# Fitting a minibinder to a Corynebacterium helix-turn-helix protein

A protein surface that mixes aliphatic side chains with charged groups and exposed backbone poses a double problem. A binder must cover the nonpolar parts closely while supplying partners for the polar groups it takes out of water. The site considered here, on a helix-turn-helix domain-containing protein from Corynebacterium, is such a surface.

Target sequence: MTPEPLTRYYTVNDVAHILGVHPGTVRRWIHQGKMRSVKLRANGEHRISSEEVAAQLTPETPHTAA

Starting minibinder, 89 residues: SMARQIDRLIEEIGRKLKKGIPAKEVDREIRKILRRFRAVPITNKKEGRLLLRSAEIMANVADALKSEAQARQLLGLLGQNVARFAASQ

Structure prediction before any mutation:
């Protein structure tokens, strides 16, 4: 097993800023299953991995659940 | 001046997008641009810090890229963020 570095998970606000959208848009994508996320703390805030952000850069499948 | 330095960054990004860039080089190019941007005297510190943070995150995202198409889109997003910042000045 390979440990995952915590610095490779980002907040909704971070992701929204780099993609040029509002944070509500990112939250909507997560709710719709178009973007995967995890919750790393009890406060329930979403975190998005570097790999998932990179997946947004493939126009053919940017929002697929597969 | 700040405006000139930002314009040069935008032009450099545009040239890289036109010629294409291998995915493994995107990380290095983003970090180079980030060093140049940090030397610019920014009058809007909050907007400048957001741009620098987004560029650092994009550099980390570069490790997950698998194609030149992804690399081109990532560099394009950086260029868009720099241009948006310049328009806000």
């Amino acid at each position: 097993m390979t440990p995952e570095p915590l610095t490779r998970y980002y907040t909704v606000n971070d992701v929204a800023h780099i993609l040029g959208v509002h944070p509500g848009t990112v939250r909507r994508w997560i709710h719709q299953g178009k973007m995967r996320s995890v919750k790393l703390r009890a406060n329930g805030e979403h975190r998005i991995s570097s790999e998932e952000v990179a997946a947004q850069l493939t126009p053919e499948t940017p929002h697929t659940a597969a | 001046s700040m405006a000139r330095q930002i314009d040069r960054l935008i032009e450099e990004i545009g040239r890289k997008l036109k010629k294409g860039i291998p995915a493994k080089e995107v990380d290095r190019e983003i970090r180079k641009i980030l060093r140049r941007f940090r030397a610019v005297p920014i009058t809007n510190k909050k907007e400048g810090r957001l741009l620098l943070r987004s560029a650092e995150i994009m550099a980390n995202v570069a490790d997950a890229l698998k194609s030149e198409a992804q690399a081109r889109q990532l560099l394009g997003l950086l260029g868009q963020n720099v241009a948006r910042f310049a328009a806000s000045q």

All structures and binding outcomes here are computed predictions, not measurements.

Residues belong to the binder unless marked as the target's. On the binder's third helix, Arg53 forms a salt bridge with target Asp14, Asn60 hydrogen bonds to target Tyr10, and Ile57, Met58 and Val61 supply nonpolar packing. On the fourth, Gln70, Gln73 and Leu74 gather around target Leu57. Each mutant is made from the parent, meaning the best design so far.

## Mutant 1

Our model suggests that tyrosine in place of both Arg53 and Met58, arginine in place of Ala69 and valine in place of Asn81 severely hinder recognition of the target. No reliable complex emerges. Tyrosine cannot reproduce the salt bridge to target Asp14, and a rigid ring may fit poorly where Met58 meets target Ile18.

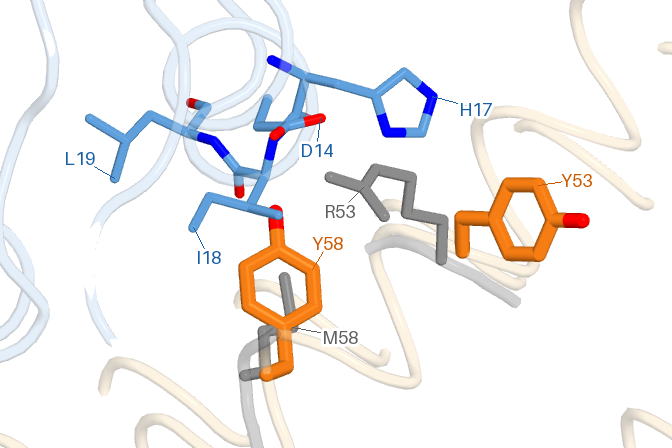
Tyrosines in place of Arg53 and Met58, overlaid on the parent's pose near target Asp14, His17, Ile18 and Leu19, with old side chains gray, new ones orange and target residues blue. These views use one predicted model apiece and draw its polar contacts as dashes; the text counts only contacts that most of the models share.

## Mutant 2

With glutamate in place of Asp63 and methionine in place of Leu74, binding is expected to stay about level with the parent. Both swaps conserve chemical character. The acid grazes target Leu6 instead of target Arg8, and methionine takes over the nonpolar contact with target Leu57. The parent is retained.

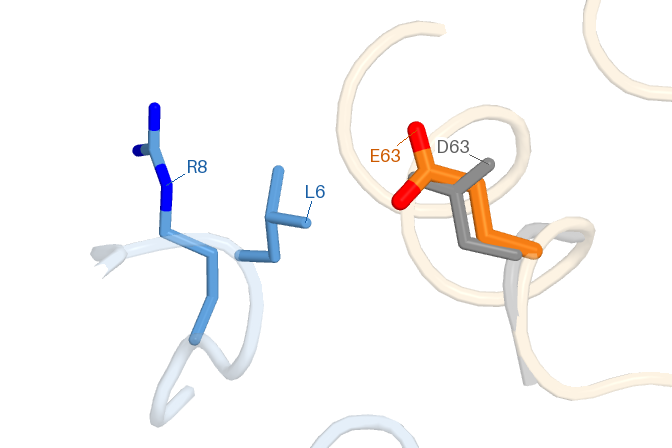
Glutamate in place of Asp63, beside target Leu6 and Arg8.

## Mutant 3

The mutant with leucine in place of Arg53 and methionine in place of Gln73 is predicted to lose affinity. Met73 lies against target Leu57 and also reaches target Thr58, but uncharged Leu53 only brushes target Asp14. The added packing apparently cannot repay the lost salt bridge.

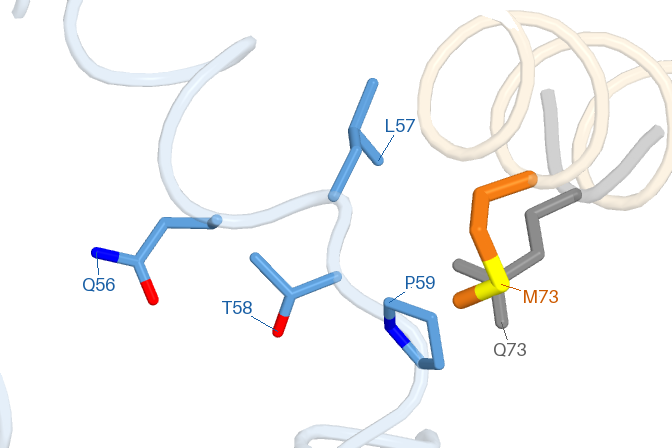
Methionine in place of Gln73, with target residues Gln56 to Pro59.

## Mutant 4

Should proline be put in place of Arg53 and threonine in place of Ser54, predicted recognition deteriorates sharply. The binder has no dependable placement. Proline removes the charge that pairs with target Asp14 and, lacking an amide hydrogen, probably disturbs the third helix as well.

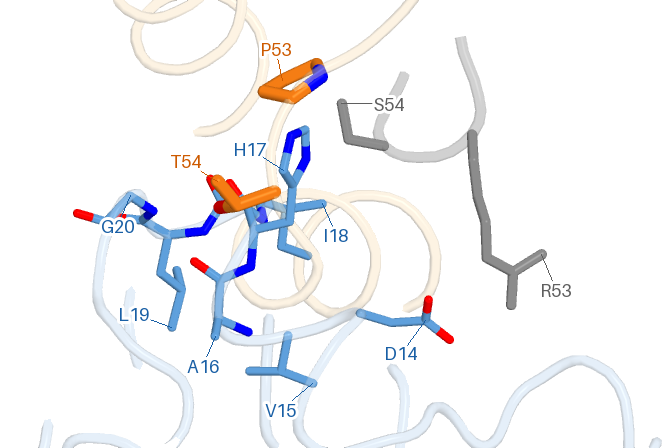
Proline in place of Arg53 and threonine in place of Ser54, overlaid on the parent's pose along target residues Asp14 to Gly20.

## Mutant 5

Our model suggests that valine in place of Met58 and asparagine in place of Gln70 greatly hinder recognition. The bound arrangement is uncertain, but both swaps shorten a contacting side chain. Valine may fall short of target Ile18, and asparagine may miss the hydrogen bond that Gln70 makes to the backbone of target Ala54.

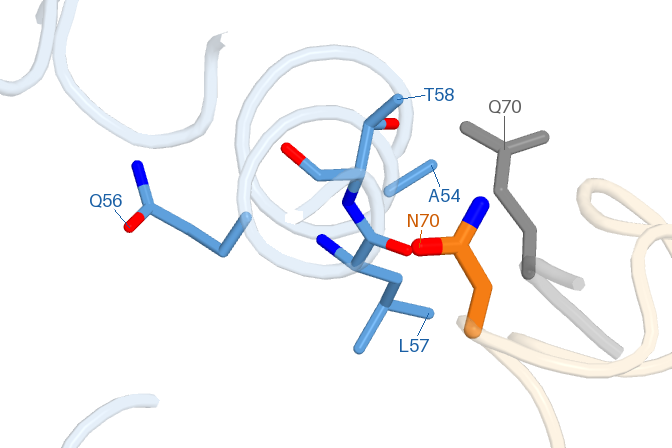
Asparagine in place of Gln70, overlaid on the parent's pose near target Ala54, Leu57 and Thr58.

## Mutant 6

With glutamine in place of Asn60 and lysine in place of Gln73, binding is expected to increase. Longer by one methylene, Gln60 keeps the hydrogen bond to target Tyr10 and now also rests against that residue and target Arg8. Lys73 preserves the contact with target Leu57. The extra reach at position 60 is a plausible cause, though neither swap is tested alone. This mutant becomes the parent.

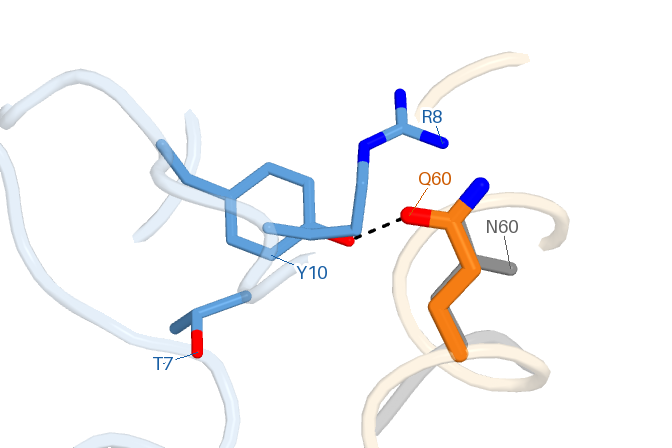
Glutamine in place of Asn60, with target Thr7, Arg8 and Tyr10.

## Mutant 7

The mutant with lysine in place of Leu50 and phenylalanine in place of Ala64 is predicted to gain affinity. Where alanine meets only target Glu51, the ring spreads across target Pro5, Leu6, Ser50 and Glu51. This wider coverage may outweigh the contact that Val61 loses with target Ser50. Lys50 lies against target His17, as leucine does. Both swaps are carried forward.

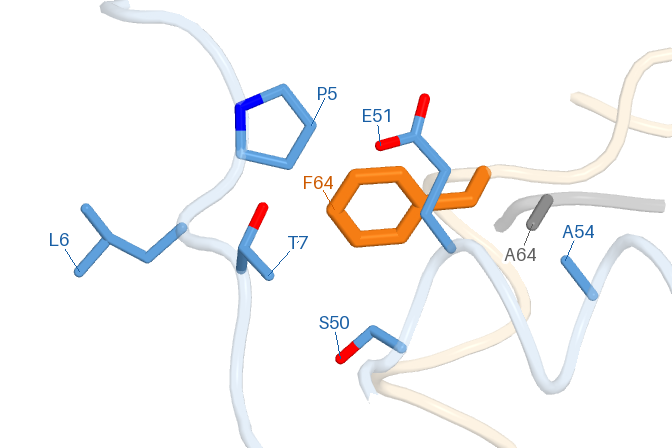
Phenylalanine in place of Ala64, among target Pro5, Leu6, Ser50 and Glu51.

## Mutant 8

Should alanine be put in place of Val40 and glutamate in place of Lys50, predicted recognition continues essentially unaltered. Loop position 40 has no lasting contact with the target, and Glu50 still leans on target His17. That contact seems indifferent to the reversal of charge. The parent stays.

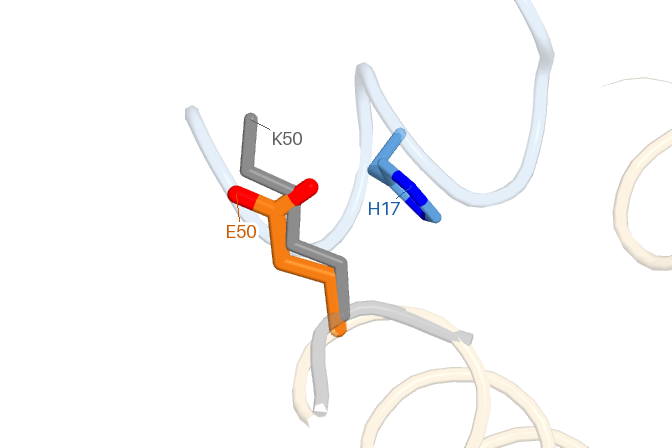
Glutamate in place of Lys50, beside target His17.

## Mutant 9

This mutant has lysine in place of Arg53, isoleucine in place of Leu65, phenylalanine in place of Ala69 and arginine in place of Lys73. Our model suggests that these swaps strongly hinder recognition. The binder shifts, and all the changed positions disengage. The salt bridge to target Asp14 disappears, as do the Gln60 hydrogen bond to target Tyr10 and the Phe64 contact with target Pro5. Even a largely conservative set of swaps can unseat a modelled interface.

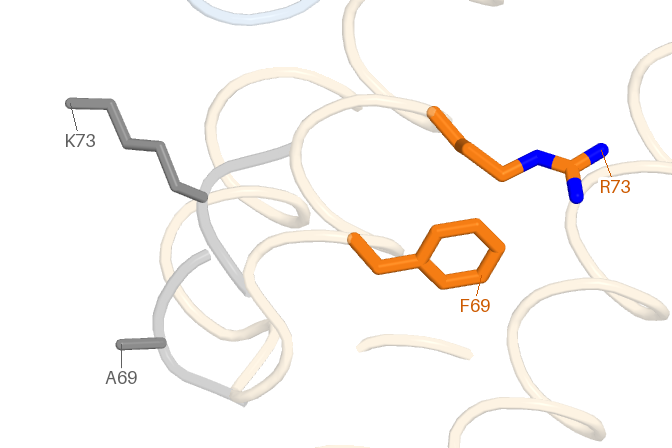
Arginine in place of Lys73 and phenylalanine in place of Ala69, with the parent overlaid on the new pose and no target residue near enough to draw.

## Mutant 10

With isoleucine in place of Leu65 and proline in place of Leu77, binding is expected to decrease steeply. The model finds no convincing complex. In the parent, Leu77 sits against target Leu19, and proline probably sacrifices that packing while distorting the fourth helix. The loop swap at position 65 may also contribute.

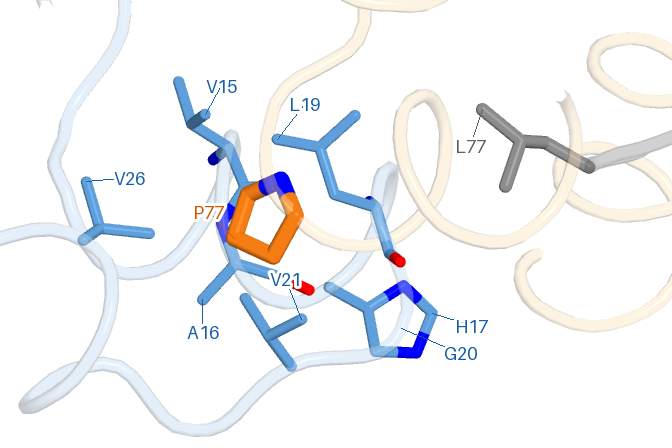
Proline in place of Leu77, overlaid on the parent's pose near target Leu19, Gly20 and Val21.

## Mutant 11

The mutant with lysine in place of both Ala23 and Arg72, and arginine in place of both Ala39 and Lys73, is predicted to gain affinity. Of these positions, only 73 steadily touches the target, still at target Leu57.

The new contacts arise elsewhere. Asn81 and Arg84 hydrogen bond to the backbone of target Ile18 and His17, respectively, and Arg53 adds packing to its salt bridge with target Asp14. A subtle settling of the helices could explain this, but no single swap can take the credit. All four pass into the new parent.

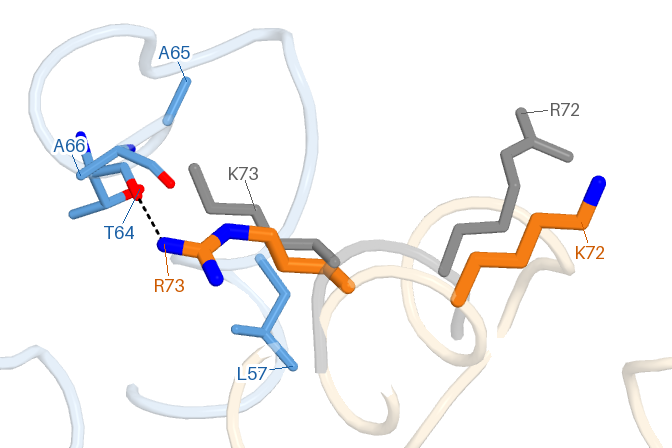
Arginine in place of Lys73 and lysine in place of Arg72, with target Leu57, Thr64, Ala65 and Ala66.

## Mutant 12

Should arginine be put in place of Lys50, leucine in place of Ser54, lysine in place of Leu65 and glutamine in place of Arg73, predicted recognition deteriorates greatly. Without a trustworthy complex, the cause is conjecture. Leucine may crowd target His17 and Ile18, which the small serine only skims, and lysine brings a charge to the spot where Leu65 covers target Ala54.

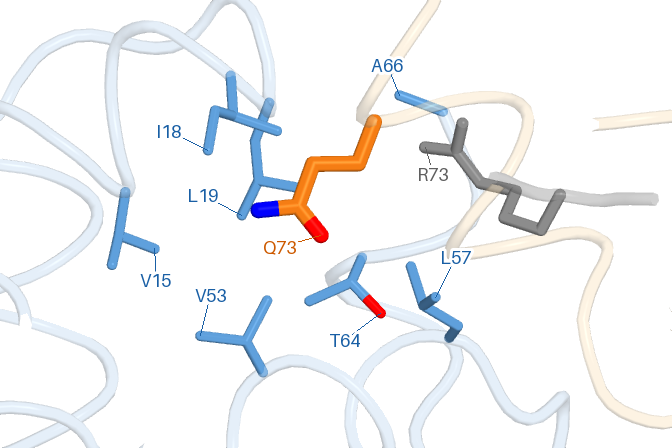
Glutamine in place of Arg73, overlaid on the parent's pose near target Ile18, Leu19, Val53 and Leu57.

## Mutant 13

Our model suggests that tyrosine in place of Lys50 and alanine in place of Gln80 severely hinder recognition. Tyr50 still meets target His17, while Ala80 gives up a glancing contact with target Ala66. Elsewhere, Phe64 gains target Thr7 and Leu65 leaves target Ala54. These modest changes do not readily explain so large a loss.

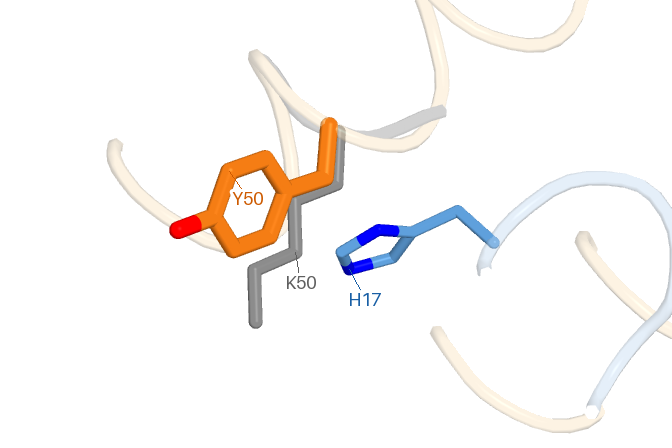
Tyrosine in place of Lys50, beside target His17.

## Mutant 14

With lysine in place of Gln5 and arginine in place of Glu11, binding is expected to fall far below the parent's. Both positions lie on the first helix, and neither engages the target before or after. Yet packing is lost between Arg53 and target Asp14, Val61 and target Tyr10, and Leu65 and target Ala54. The added positive charge may act indirectly, though the contacts do not show how.

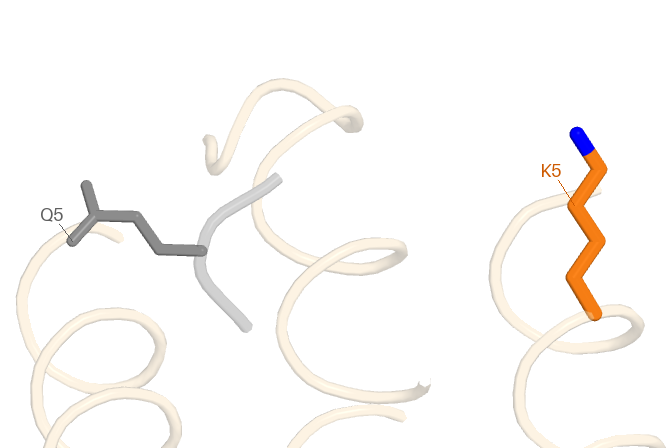
Lysine in place of Gln5, with the parent overlaid on the new pose and no target residue within drawing range.

## Mutant 15

The mutant with glutamate in place of Arg73 and lysine in place of Arg84 is predicted to lose affinity. Glu73 maintains contact with target Leu57, but Lys84 fails to hydrogen bond to the backbone of target His17, and Val61 slips off target Tyr10. Position 84 may need the reach of arginine's guanidinium group, although the charge reversal at 73 could matter too.

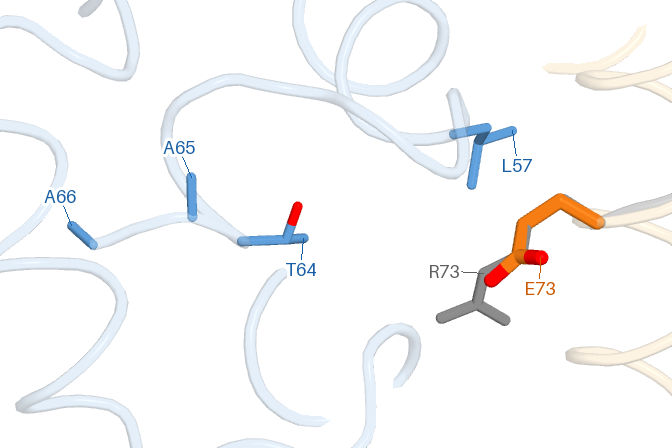
Glutamate in place of Arg73, with target Leu57, Thr64, Ala65 and Ala66.

## Mutant 16

Should asparagine be put in place of Asp63 and proline in place of Leu65, predicted recognition deteriorates sharply. These positions let go of target Pro5 and Ala54, respectively. Nearby, target Tyr10 loses its hydrogen bond with Gln60 and its packing with Val61, and Phe64 parts from target Leu6. Proline may reshape the loop and displace the adjoining end of the third helix.

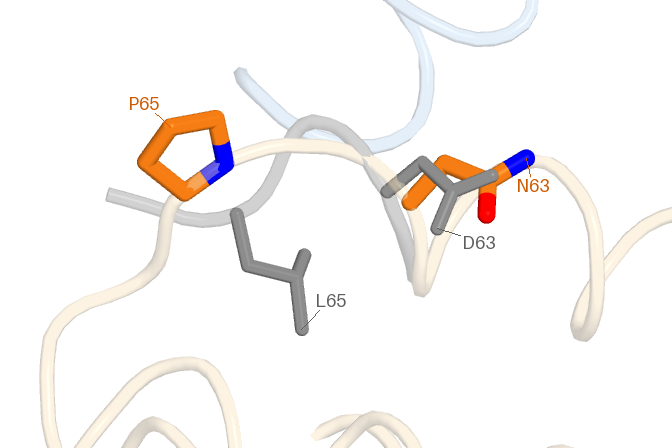
Proline in place of Leu65 and asparagine in place of Asp63, with the parent overlaid on the new pose and no target residue close enough to show.

## Mutant 17

This mutant has lysine in place of Arg53, valine in place of both Ile57 and Gln70, and serine in place of Arg84. Our model suggests that the combination greatly hinders recognition. No credible bound structure results. Every swap trims a contacting side chain, which probably weakens the salt bridge, the bonds to the target's backbone and the packing of Ile57 among target Tyr10, Asp14 and Ile18.

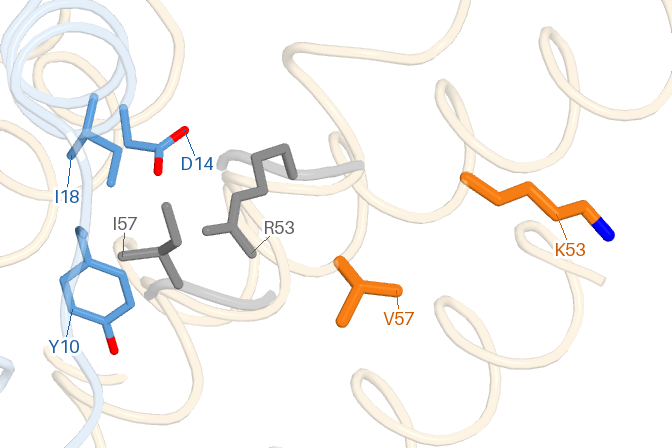
Valine in place of Ile57 and lysine in place of Arg53, overlaid on the parent's pose by target Tyr10, Asp14 and Ile18.

## Mutant 18

With valine in place of Asp63 and tyrosine in place of Gln70, binding is expected to decrease drastically. The model cannot place the binder with any certainty. Tyrosine may be too bulky for the spot where glutamine bonds to the backbone of target Ala54, and β-branched valine may unsettle the binder's helix beside target Pro5.

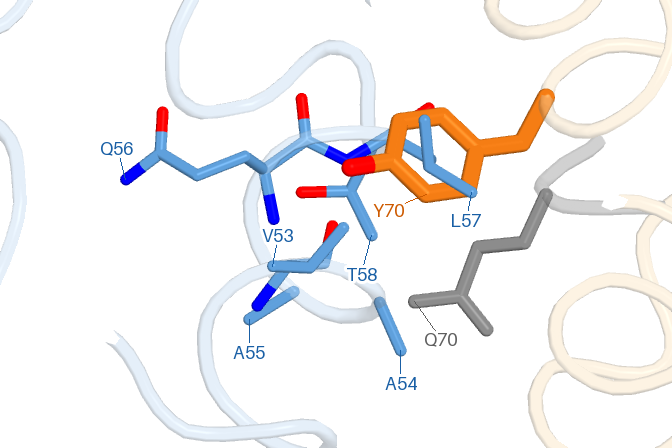
Tyrosine in place of Gln70, overlaid on the parent's pose along target residues Val53 to Thr58.

## Mutant 19

The mutant with alanine in place of Val40, glycine in place of Ser54, histidine in place of Phe64 and lysine in place of Leu77 is predicted to lose much affinity. New hydrogen bonds join His64 to target Ser50 and the backbone of target Leu6, Lys77 to the backbone of target Leu19, and the Lys50 backbone to target His17.

Packing recedes, however: position 64 loses it with target Leu6, Arg53 with target Asp14, Val61 with target Tyr10 and Leu65 with target Ala54. The new bonds may not repay this loss and the cost of desolvation, and glycine may loosen the third helix.

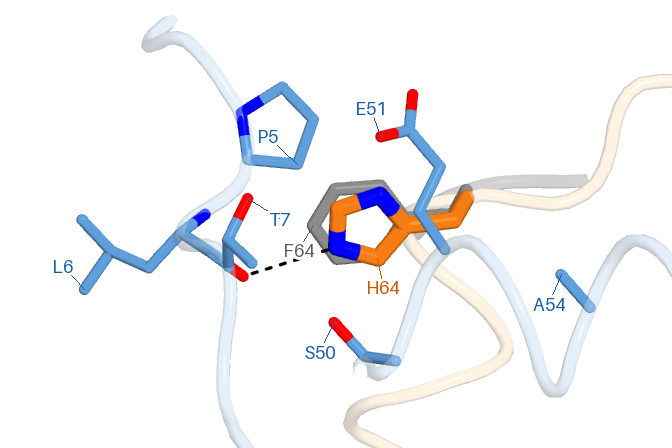
Histidine in place of Phe64, among target Pro5, Leu6, Ser50 and Glu51.

## The best design

Mutant 11 is the best overall, with predicted binding far better than that of the starting design. Its accumulated changes are Lys23, Arg39, Lys50, Gln60, Phe64, Lys72 and Arg73.

Final sequence: SMARQIDRLIEEIGRKLKKGIPKKEVDREIRKILRRFRRVPITNKKEGRKLLRSAEIMAQVADFLKSEAQAKRLLGLLGQNVARFAASQ

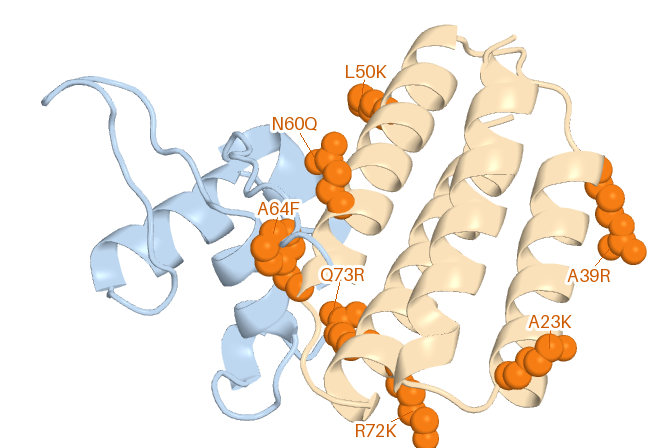
The whole final complex, with the target pale blue, the binder pale orange and side chains that differ from the start as orange spheres.

## What this target wants from a binder

Because every mutant combines swaps, preferences at single positions are inferences. On the third helix, the predictions favor arginine at 53 to pair with target Asp14; every mutant lacking it fares worse. They also favor nonpolar side chains at 57, 58 and 61 over target Tyr10, Ile18 and Val53, a long amide at 60 for target Arg8 and Tyr10, and a nonpolar aromatic ring at 64 against target Pro5 and Leu6.

Beyond that helix, the favored design uses Leu65 to cover target Ala54, Leu77 to cover target Leu19, and Gln70, Asn81 and Arg84 to hydrogen bond to the target's backbone. There appears to be some latitude at 50, which accepts lysine or glutamate, and at 74, which accepts leucine or methionine. Various long side chains at 73 reach target Leu57.

The predictions argue against proline in the contacting helices or the loop between them, against shortening the side chains that carry the interface, and against trading nonpolar packing for extra hydrogen bonds. Charge changes away from the site also need checking, since they accompany both a gain and a large loss in predicted binding.